Side-chain replacements in a minibinder for a reaction center cytochrome

The target is the cytochrome c subunit of a bacterial photosynthetic reaction center. Its binding site combines a helical stretch, carrying arginines and hydrophobic side chains, with neighbouring loops. The binder is a helical protein of 79 residues. All structures and binding effects described here are model predictions, and none is an experimental finding.

Target sequence: MSRALRHARWYCPLVLATALAVRTVAAVQSTPQPAPPPPAYDQARALSDLQRAIAGKEELPATEVFKNITQLKGATAGRLLRIMDFGYSRGLGVTCTHCHVAGEWERDDKTTKQTARDMSKMMGTINSELLKKIPNLKSTNPAVNCTTCHRGQTRPAQDLPAAGPGRGQEGR

Starting binder sequence: MDKAYVERLLRKMQKILEEIKKKAKQYAKETNPKNKERIEDEIKVLEFEFNMIFNVLMEDKDPEVKAKLEMLREKAEKI

Here is the predicted structure of the unmutated complex.
């Protein structure tokens, strides 16, 4: 009677476990290498590429050359591109990818793009309505722009400038 | 700053003022409300670009560049 119970243990499920182990090893061996990281964004290259892409169309309305234009409706394609560079990029101290997915300029993937549209609407109201109501300004055509508040940073400074000779700040 | 780059930007500012002056005359003659609004939007964008280029060039330390910028500002105020 004791030999029959030993034979049942000898035909135990090791064969099934071996078959599963072989398949898992083969799957691991076929795993591809990770893709290399994407190249860093190059804004000078992106601007040059956009300038070439609109070559011969610079004087057309931006709404005829680009998709999803909701602000700057009076701009030509060439002028819109320059405003994005000097106004938004330079004025906020950011690259185009702060608001855009590179190469997909028309998409609304980033909330910062909508924030920039809302800021531009506020700027338009200040310039066309509010500043015009202030008497005795020294400028005959007063205006604000992105750098009036932002000065090359996404968050405008609210602090007083550091005290110093002639309001200068050294070494910071 | 690269002098050729500065000269290109100064020429662009001059062309913007010429275009603003031309569009201001068109605006005064236009009677269709939709066309007047379109011309006004075009002038606003021209003024925006002019002011942005002005700010870029004000960073140049050459006093000749600043003198040219002041001349362009004075021309703009006469429009």
């Amino acid at each position: 009677m004791s030999r029959a119970l030993r034979h049942a243990r000898w035909y135990c499920p090791l064969v099934l476990a071996t078959a599963l182990a072989v398949r898992t090893v083969a799957a691991v061996q076929s795993t591809p290498q990770p893709a290399p990281p994407p190249p860093a964004y190059d804004q000078a290259r992106a601007l040059s590429d956009l300038q070439r892409a609109i070559a011969g169309k610079e004087e057309l309305p931006a709404t005829e050359v680009f998709k999803n234009i909701t602000q700057l409706k009076g701009a030509t394609a060439g002028r819109l591109l320059r405003i994005m560079d000097f106004g938004y990029s330079r004025g906020l101290g950011v690259t185009c990818t702060h608001c855009h997915v590179a190469g997909e300029w028309e998409r609304d993937d980033k909330t910062t793009k909508q924030t920039a549209r809302d800021m531009s609407k506020m700027m338009g109201t200040i310039n066309s309505e509010l500043l015009k109501k202030i008497p005795n300004l020294k400028s005959t055509n007063p205006a604000v722009n992105c750098t009036t508040c932002h000065r090359g940073q996404t968050r405008p400074a609210q602090d007083l400038p550091a005290a110093g000779p002639g309001r200068g700040q050294e070494g910071r | 700053m690269d002098k050729a780059y500065v000269e290109r930007l100064l020429r662009k500012m001059q062309k913007i003022l010429e275009e603003i002056k031309k569009k201001a005359k068109q605006y005064a003659k236009e009677t269709n409300p939709k066309n007047k609004e379109r011309i006004e939007d075009e002038i606003k964008v021209l003024e925006f670009e002019f002011n942005m280029i002005f700010n870029v060039l004000m960073e140049d330390k050459d006093p000749e560049v600043k003198a040219k910028l002041e001349m362009l500002r004075e021309k703009a105020e006469k429009i």

The binder's second helix makes most of the starting contacts, with help from the first. Each variant is built on the best design so far and compared with it, and replacements always refer to the binder.

The first variant, D41->G + F48->Y, is predicted to bind far more weakly than the starting design. On the second helix, binder D41 only grazes target G74, while F48 lies against target L72, I83 and M123. The variant cannot be placed with confidence, so its contacts are unknown. Glycine may loosen the helix, or tyrosine's hydroxyl may suit the hydrophobic patch poorly, but the two effects cannot be separated.

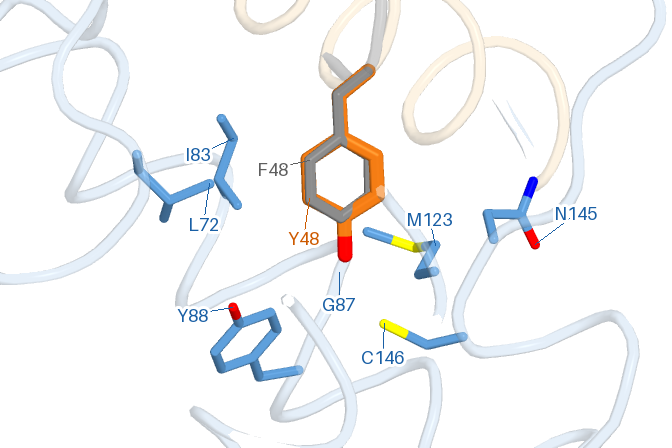
F48->Y laid onto the earlier pose near target L72, I83 and M123, with the old side chain gray, the new one orange and target residues blue. Only one of the repeated predictions is pictured each time, with dashes for its possible hydrogen bonds; a bond that most other predictions lack is treated as absent in the text.

Introduce V45->K and the prediction is a large decline in binding, with no reliable pose. Binder V45 nestles among target L72, G74, A75 and R79. A long, positively charged lysine probably fits badly in this close space beside an arginine.

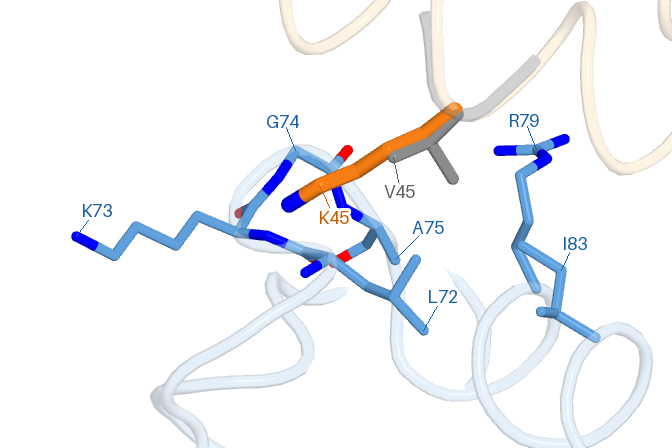
V45->K laid onto the earlier pose, with target L72, G74, A75 and R79.

For K12->E + E19->Q + F48->M, predicted affinity shows no real departure from the starting design. On the binder's first helix, K12 sits near the like charge of target R82, whereas E12 forms salt bridges with both R79 and R82. Binder Q19 trades a salt bridge to R79 for a hydrogen bond, and M48 keeps target L72 and I83 but misses M123. Gains and losses may cancel, and the starting design stays.

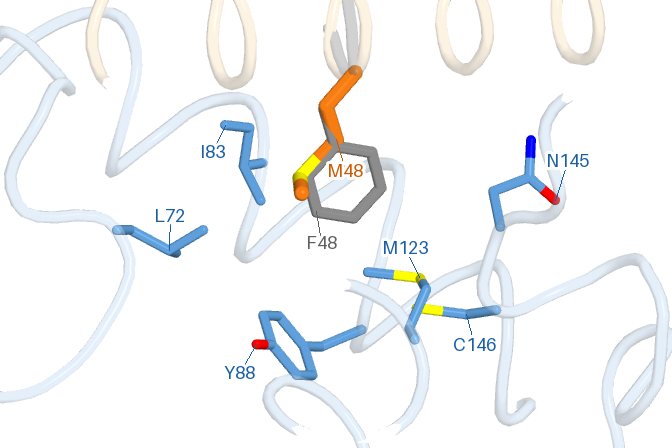
F48->M, with target L72, I83 and M123.

With A76->L included, the binder is expected to track the starting design closely. Neither side chain at this third-helix position makes lasting contact with the target, which probably explains the indifference. The leucine is not kept.

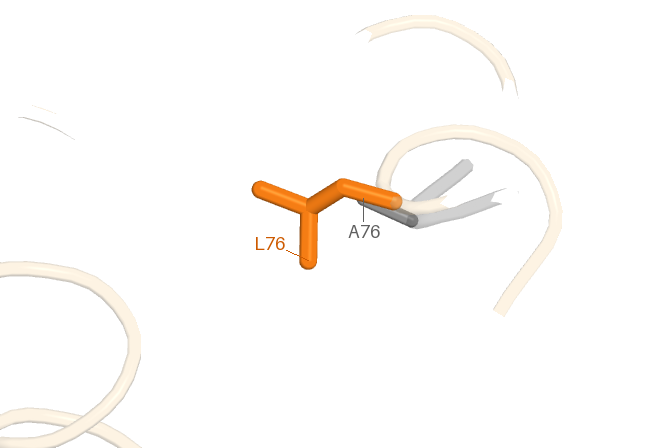
A76->L, with no target residue near enough to be drawn.

E19->M + D41->Y + L46->F is expected to lower affinity sharply. Methionine cannot preserve the salt bridge from binder E19 to target R79, and larger rings replace D41, near target G74, and L46, which rests on R79. Lost charge pairing or crowding could be responsible, but no dependable pose emerges to show which.

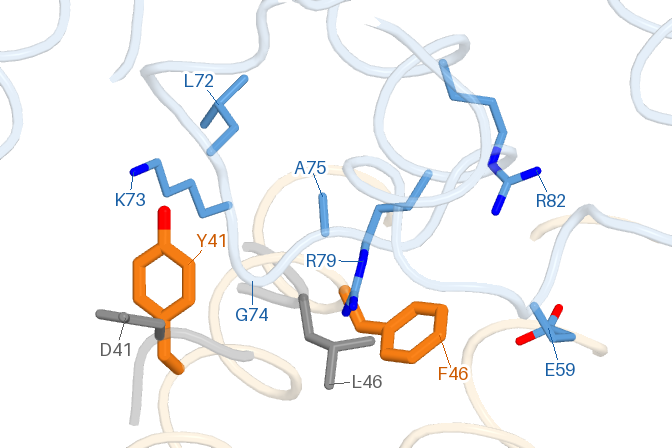
D41->Y + L46->F, with target G74, A75, R79 and R82.

With M52->I in place, predicted binding is stronger, and this variant becomes the best design so far. Binder I52, in the second helix, retains methionine's contacts with target F86, G87 and N145 and adds I83. Elsewhere, binder N55 gains a hydrogen bond to target N145, V56 meets R90, and E77 bonds to S139. The compact, branched side chain may let the surrounding surfaces settle together.

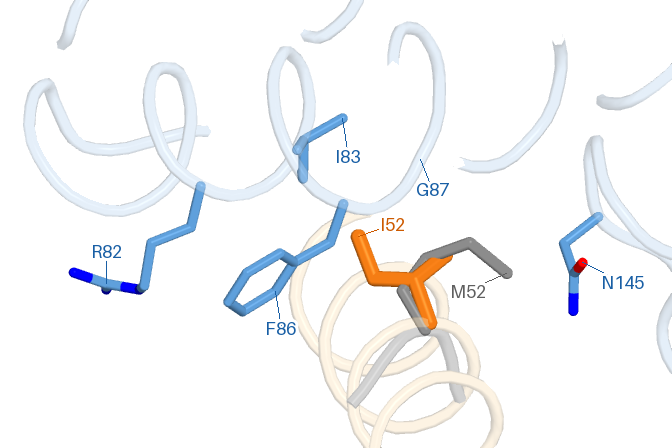
M52->I, with target I83, F86, G87 and N145.

Next comes K12->M + F48->Y, which is modelled as binding more weakly than the best design so far. Binder M12 still lies on target R82, now without charge repulsion, and Y48 touches target L72, I83, M123 and N145 just as phenylalanine does. Binder I52 loses its contact with N145, but the contacts explain little of the decline. Tyrosine at 48 has now appeared in two weaker variants, which casts suspicion on its hydroxyl without isolating it.

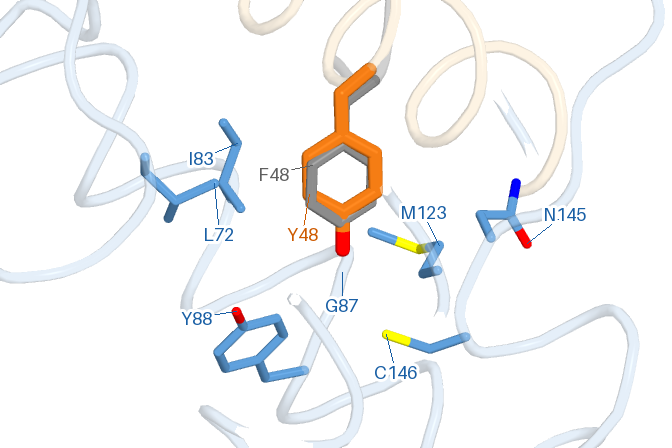
F48->Y, with target L72, I83, M123 and N145.

Introduce E47->D and the model predicts essentially no shift in binding. The shorter acid on the binder's second helix still makes the hydrogen bond to target N141, so either length seems to serve. E47 stays for now.

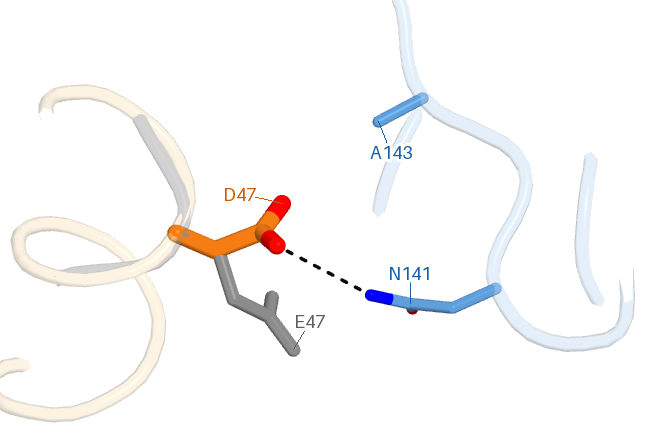
E47->D, with target N141 and A143.

The prediction for K12->I + E47->K + E59->N is an improvement over the best design so far, and all three are carried forward. Binder I12 lies against target R82 without lysine's repulsion, and E49 gains contact with target I83. Yet K47 only brushes target N141, giving up the hydrogen bond, and N59 loses the salt bridge to target R90. Those polar links appear dispensable here. Relief of the repulsion is a plausible benefit, though M12 also offered it in a weaker variant, and no one replacement can take the credit.

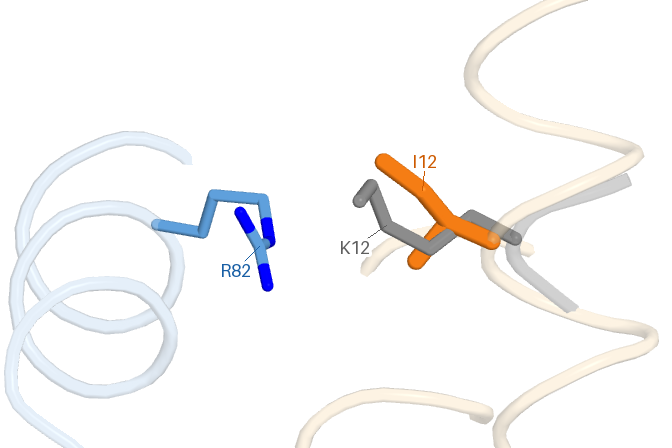
K12->I, with target R82.

With I12->T + E42->D + E77->I included, the binder is expected to fall far short of the best design so far. Binder T12 scarcely reaches target R82, and D42 scarcely reaches G74, where the earlier side chains both made close contact. On the third helix, binder E77 hydrogen bonds to target S139 and T140, including the backbone of T140, while I77 merely grazes T140. Binder V45, L46 and F48 also each lose a contact, although F48 picks up target C146. The damage seems spread over several parts of the interface.

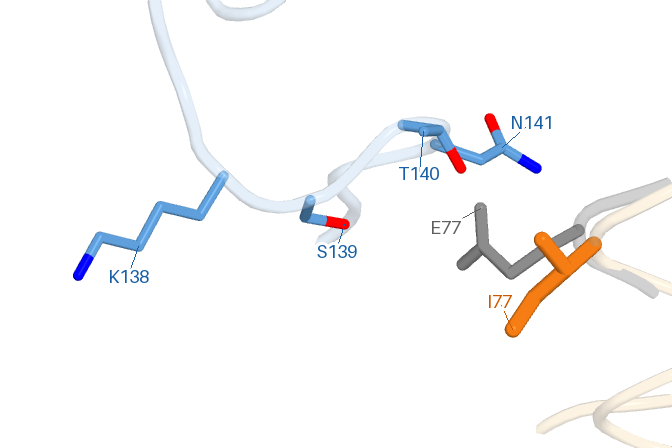
E77->I, with target S139, T140 and N141.

E49->D + I52->V is expected to raise affinity, and both replacements enter the best design so far. Binder D49 keeps glutamate's salt bridges to target R79 and R82, along with its packing against R79 and I83. V52 still touches target F86 and G87 but lets go of I83 and N145, while binder I53 now reaches R82. Shorter side chains may seat the second helix more snugly, though this is an inference about the pair. A longer list of contacts is evidently not required for a better prediction.

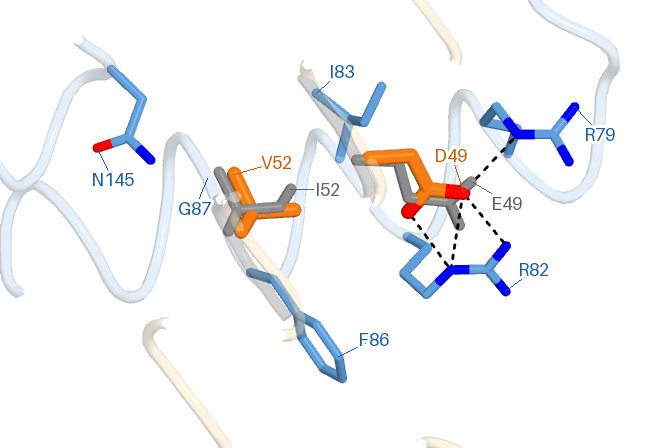
E49->D + I52->V, with target R79, R82, F86 and G87.

With E19->M + L46->F + E77->I in place, predicted binding is much weaker than for the best design so far. Binder E19 by now hardly touches target R79, so it has little contact to lose. L46, however, rests on that arginine, and E77 bonds to target S139 and T140. None of the new side chains holds a steady contact. The binder shifts, drawing its E42 and V45 away from target G74 and bringing Y5 against target Q51. Losing the contacts at 46 and 77 may be what unseats it.

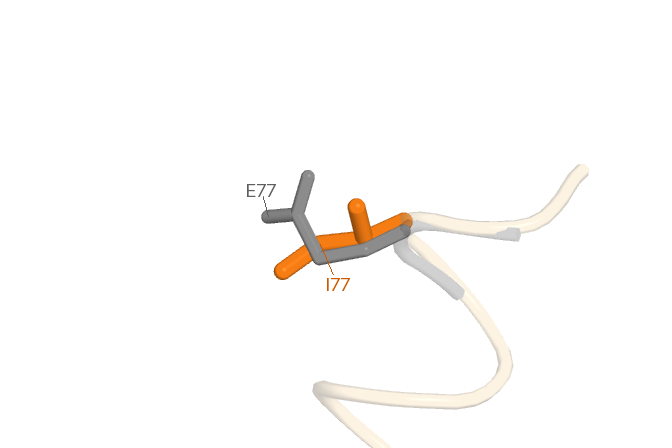
E77->I, with the earlier binder laid onto the new pose and no target residue near enough to be drawn.

The variant I12->E + V45->W is computed to bind far more weakly, and its placement is uncertain. It exchanges the binder isoleucine on target R82 for an acid and puts a very large ring where valine meets target L72, G74, A75 and R79. Since E12 was tolerated in an earlier combination, tryptophan is the likelier cause. As with lysine, there may simply be too little room.

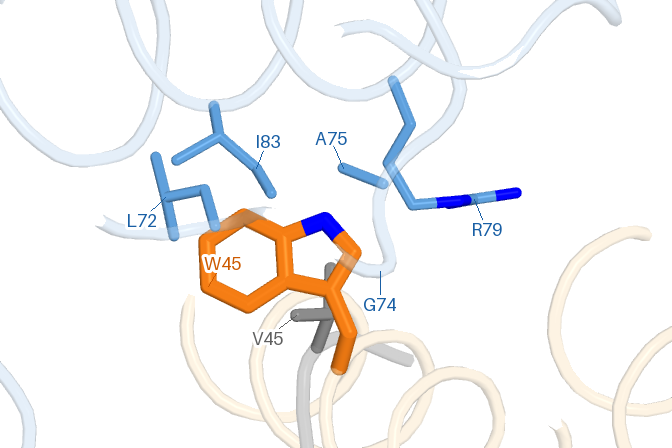
V45->W, with target L72, G74, A75 and R79.

Introduce E42->R and predicted binding declines steeply. Binder E42 lies against target G74, but arginine finds no stable partner. The pose moves, binder V45 leaves target L72, G74 and A75, and a new salt bridge from binder D41 to target K132 does not make up for it. A longer, positive side chain may be unwelcome by this loop, with target R79 nearby.

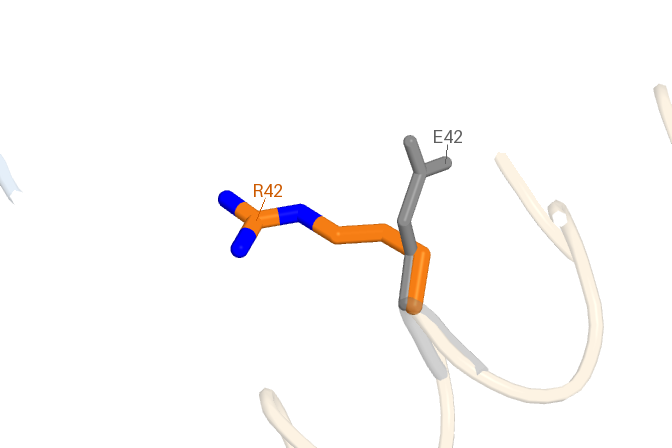
E42->R, with the earlier binder laid onto the new pose and no target residue near enough to be drawn.

For E42->Y, the prediction is a large drop from the best design so far, with no trustworthy pose. A bulky, neutral ring replaces the binder glutamate beside target G74. Together with the arginine result and the combination containing aspartate, this suggests that glutamate's size and charge both matter, although its one steady contact does not fully explain the sensitivity.

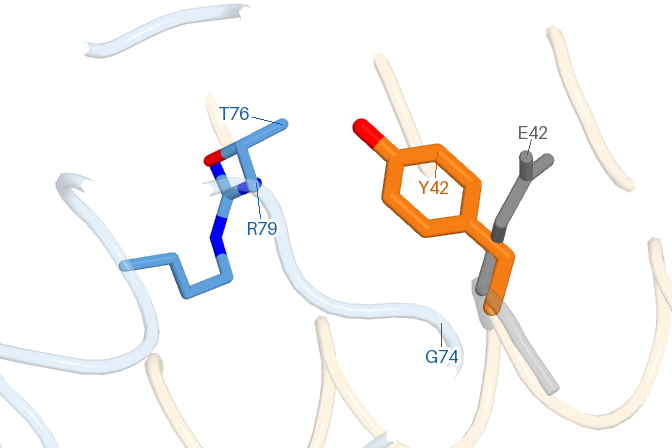
E42->Y laid onto the earlier pose, with target G74, T76 and R79.

The best design overall carries K12->I + E47->K + E49->D + M52->V + E59->N. It is predicted to bind far better than the starting design, and its interface is modelled with confidence.

Final binder sequence: MDKAYVERLLRIMQKILEEIKKKAKQYAKETNPKNKERIEDEIKVLKFDFNVIFNVLMNDKDPEVKAKLEMLREKAEKI

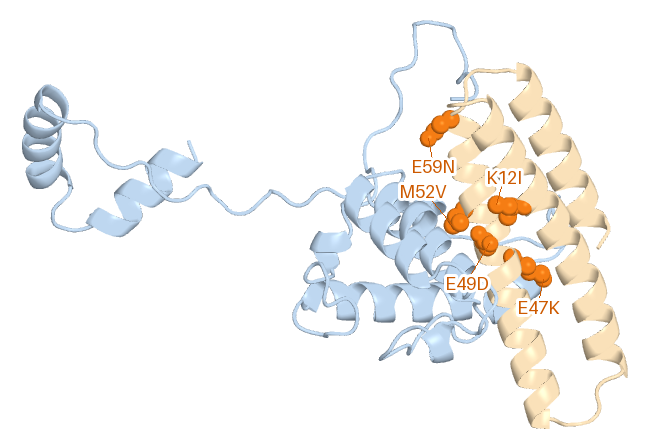
The final complex, with the target pale blue, the binder pale orange and the side chains that differ from the start as orange spheres.

Against this target, the predictions favor a closely seated second helix, with compact valine at binder position 45 by the target's L72 to A75 loop and glutamate at 42 beside G74. They favor phenylalanine at 48 against target L72, I83, Y88 and M123, an acid at 49 pairing with R79 and R82, and a small branched side chain at 52 over F86 and G87. Hydrophobic binder residues L9, I12, L46, I53 and V56 cover target F86 and the arginines. On the polar side, binder N55 bonds to target N145, and E77 to S139 and T140.

The predictions argue most directly against lysine at binder position 45 and arginine or tyrosine at 42. Tryptophan at 45, glycine or tyrosine at 41, phenylalanine at 46, tyrosine at 48 and isoleucine at 77 also look unfavorable, though each was tried only in combination. Binder positions 47, 59 and 76 appear to leave more freedom.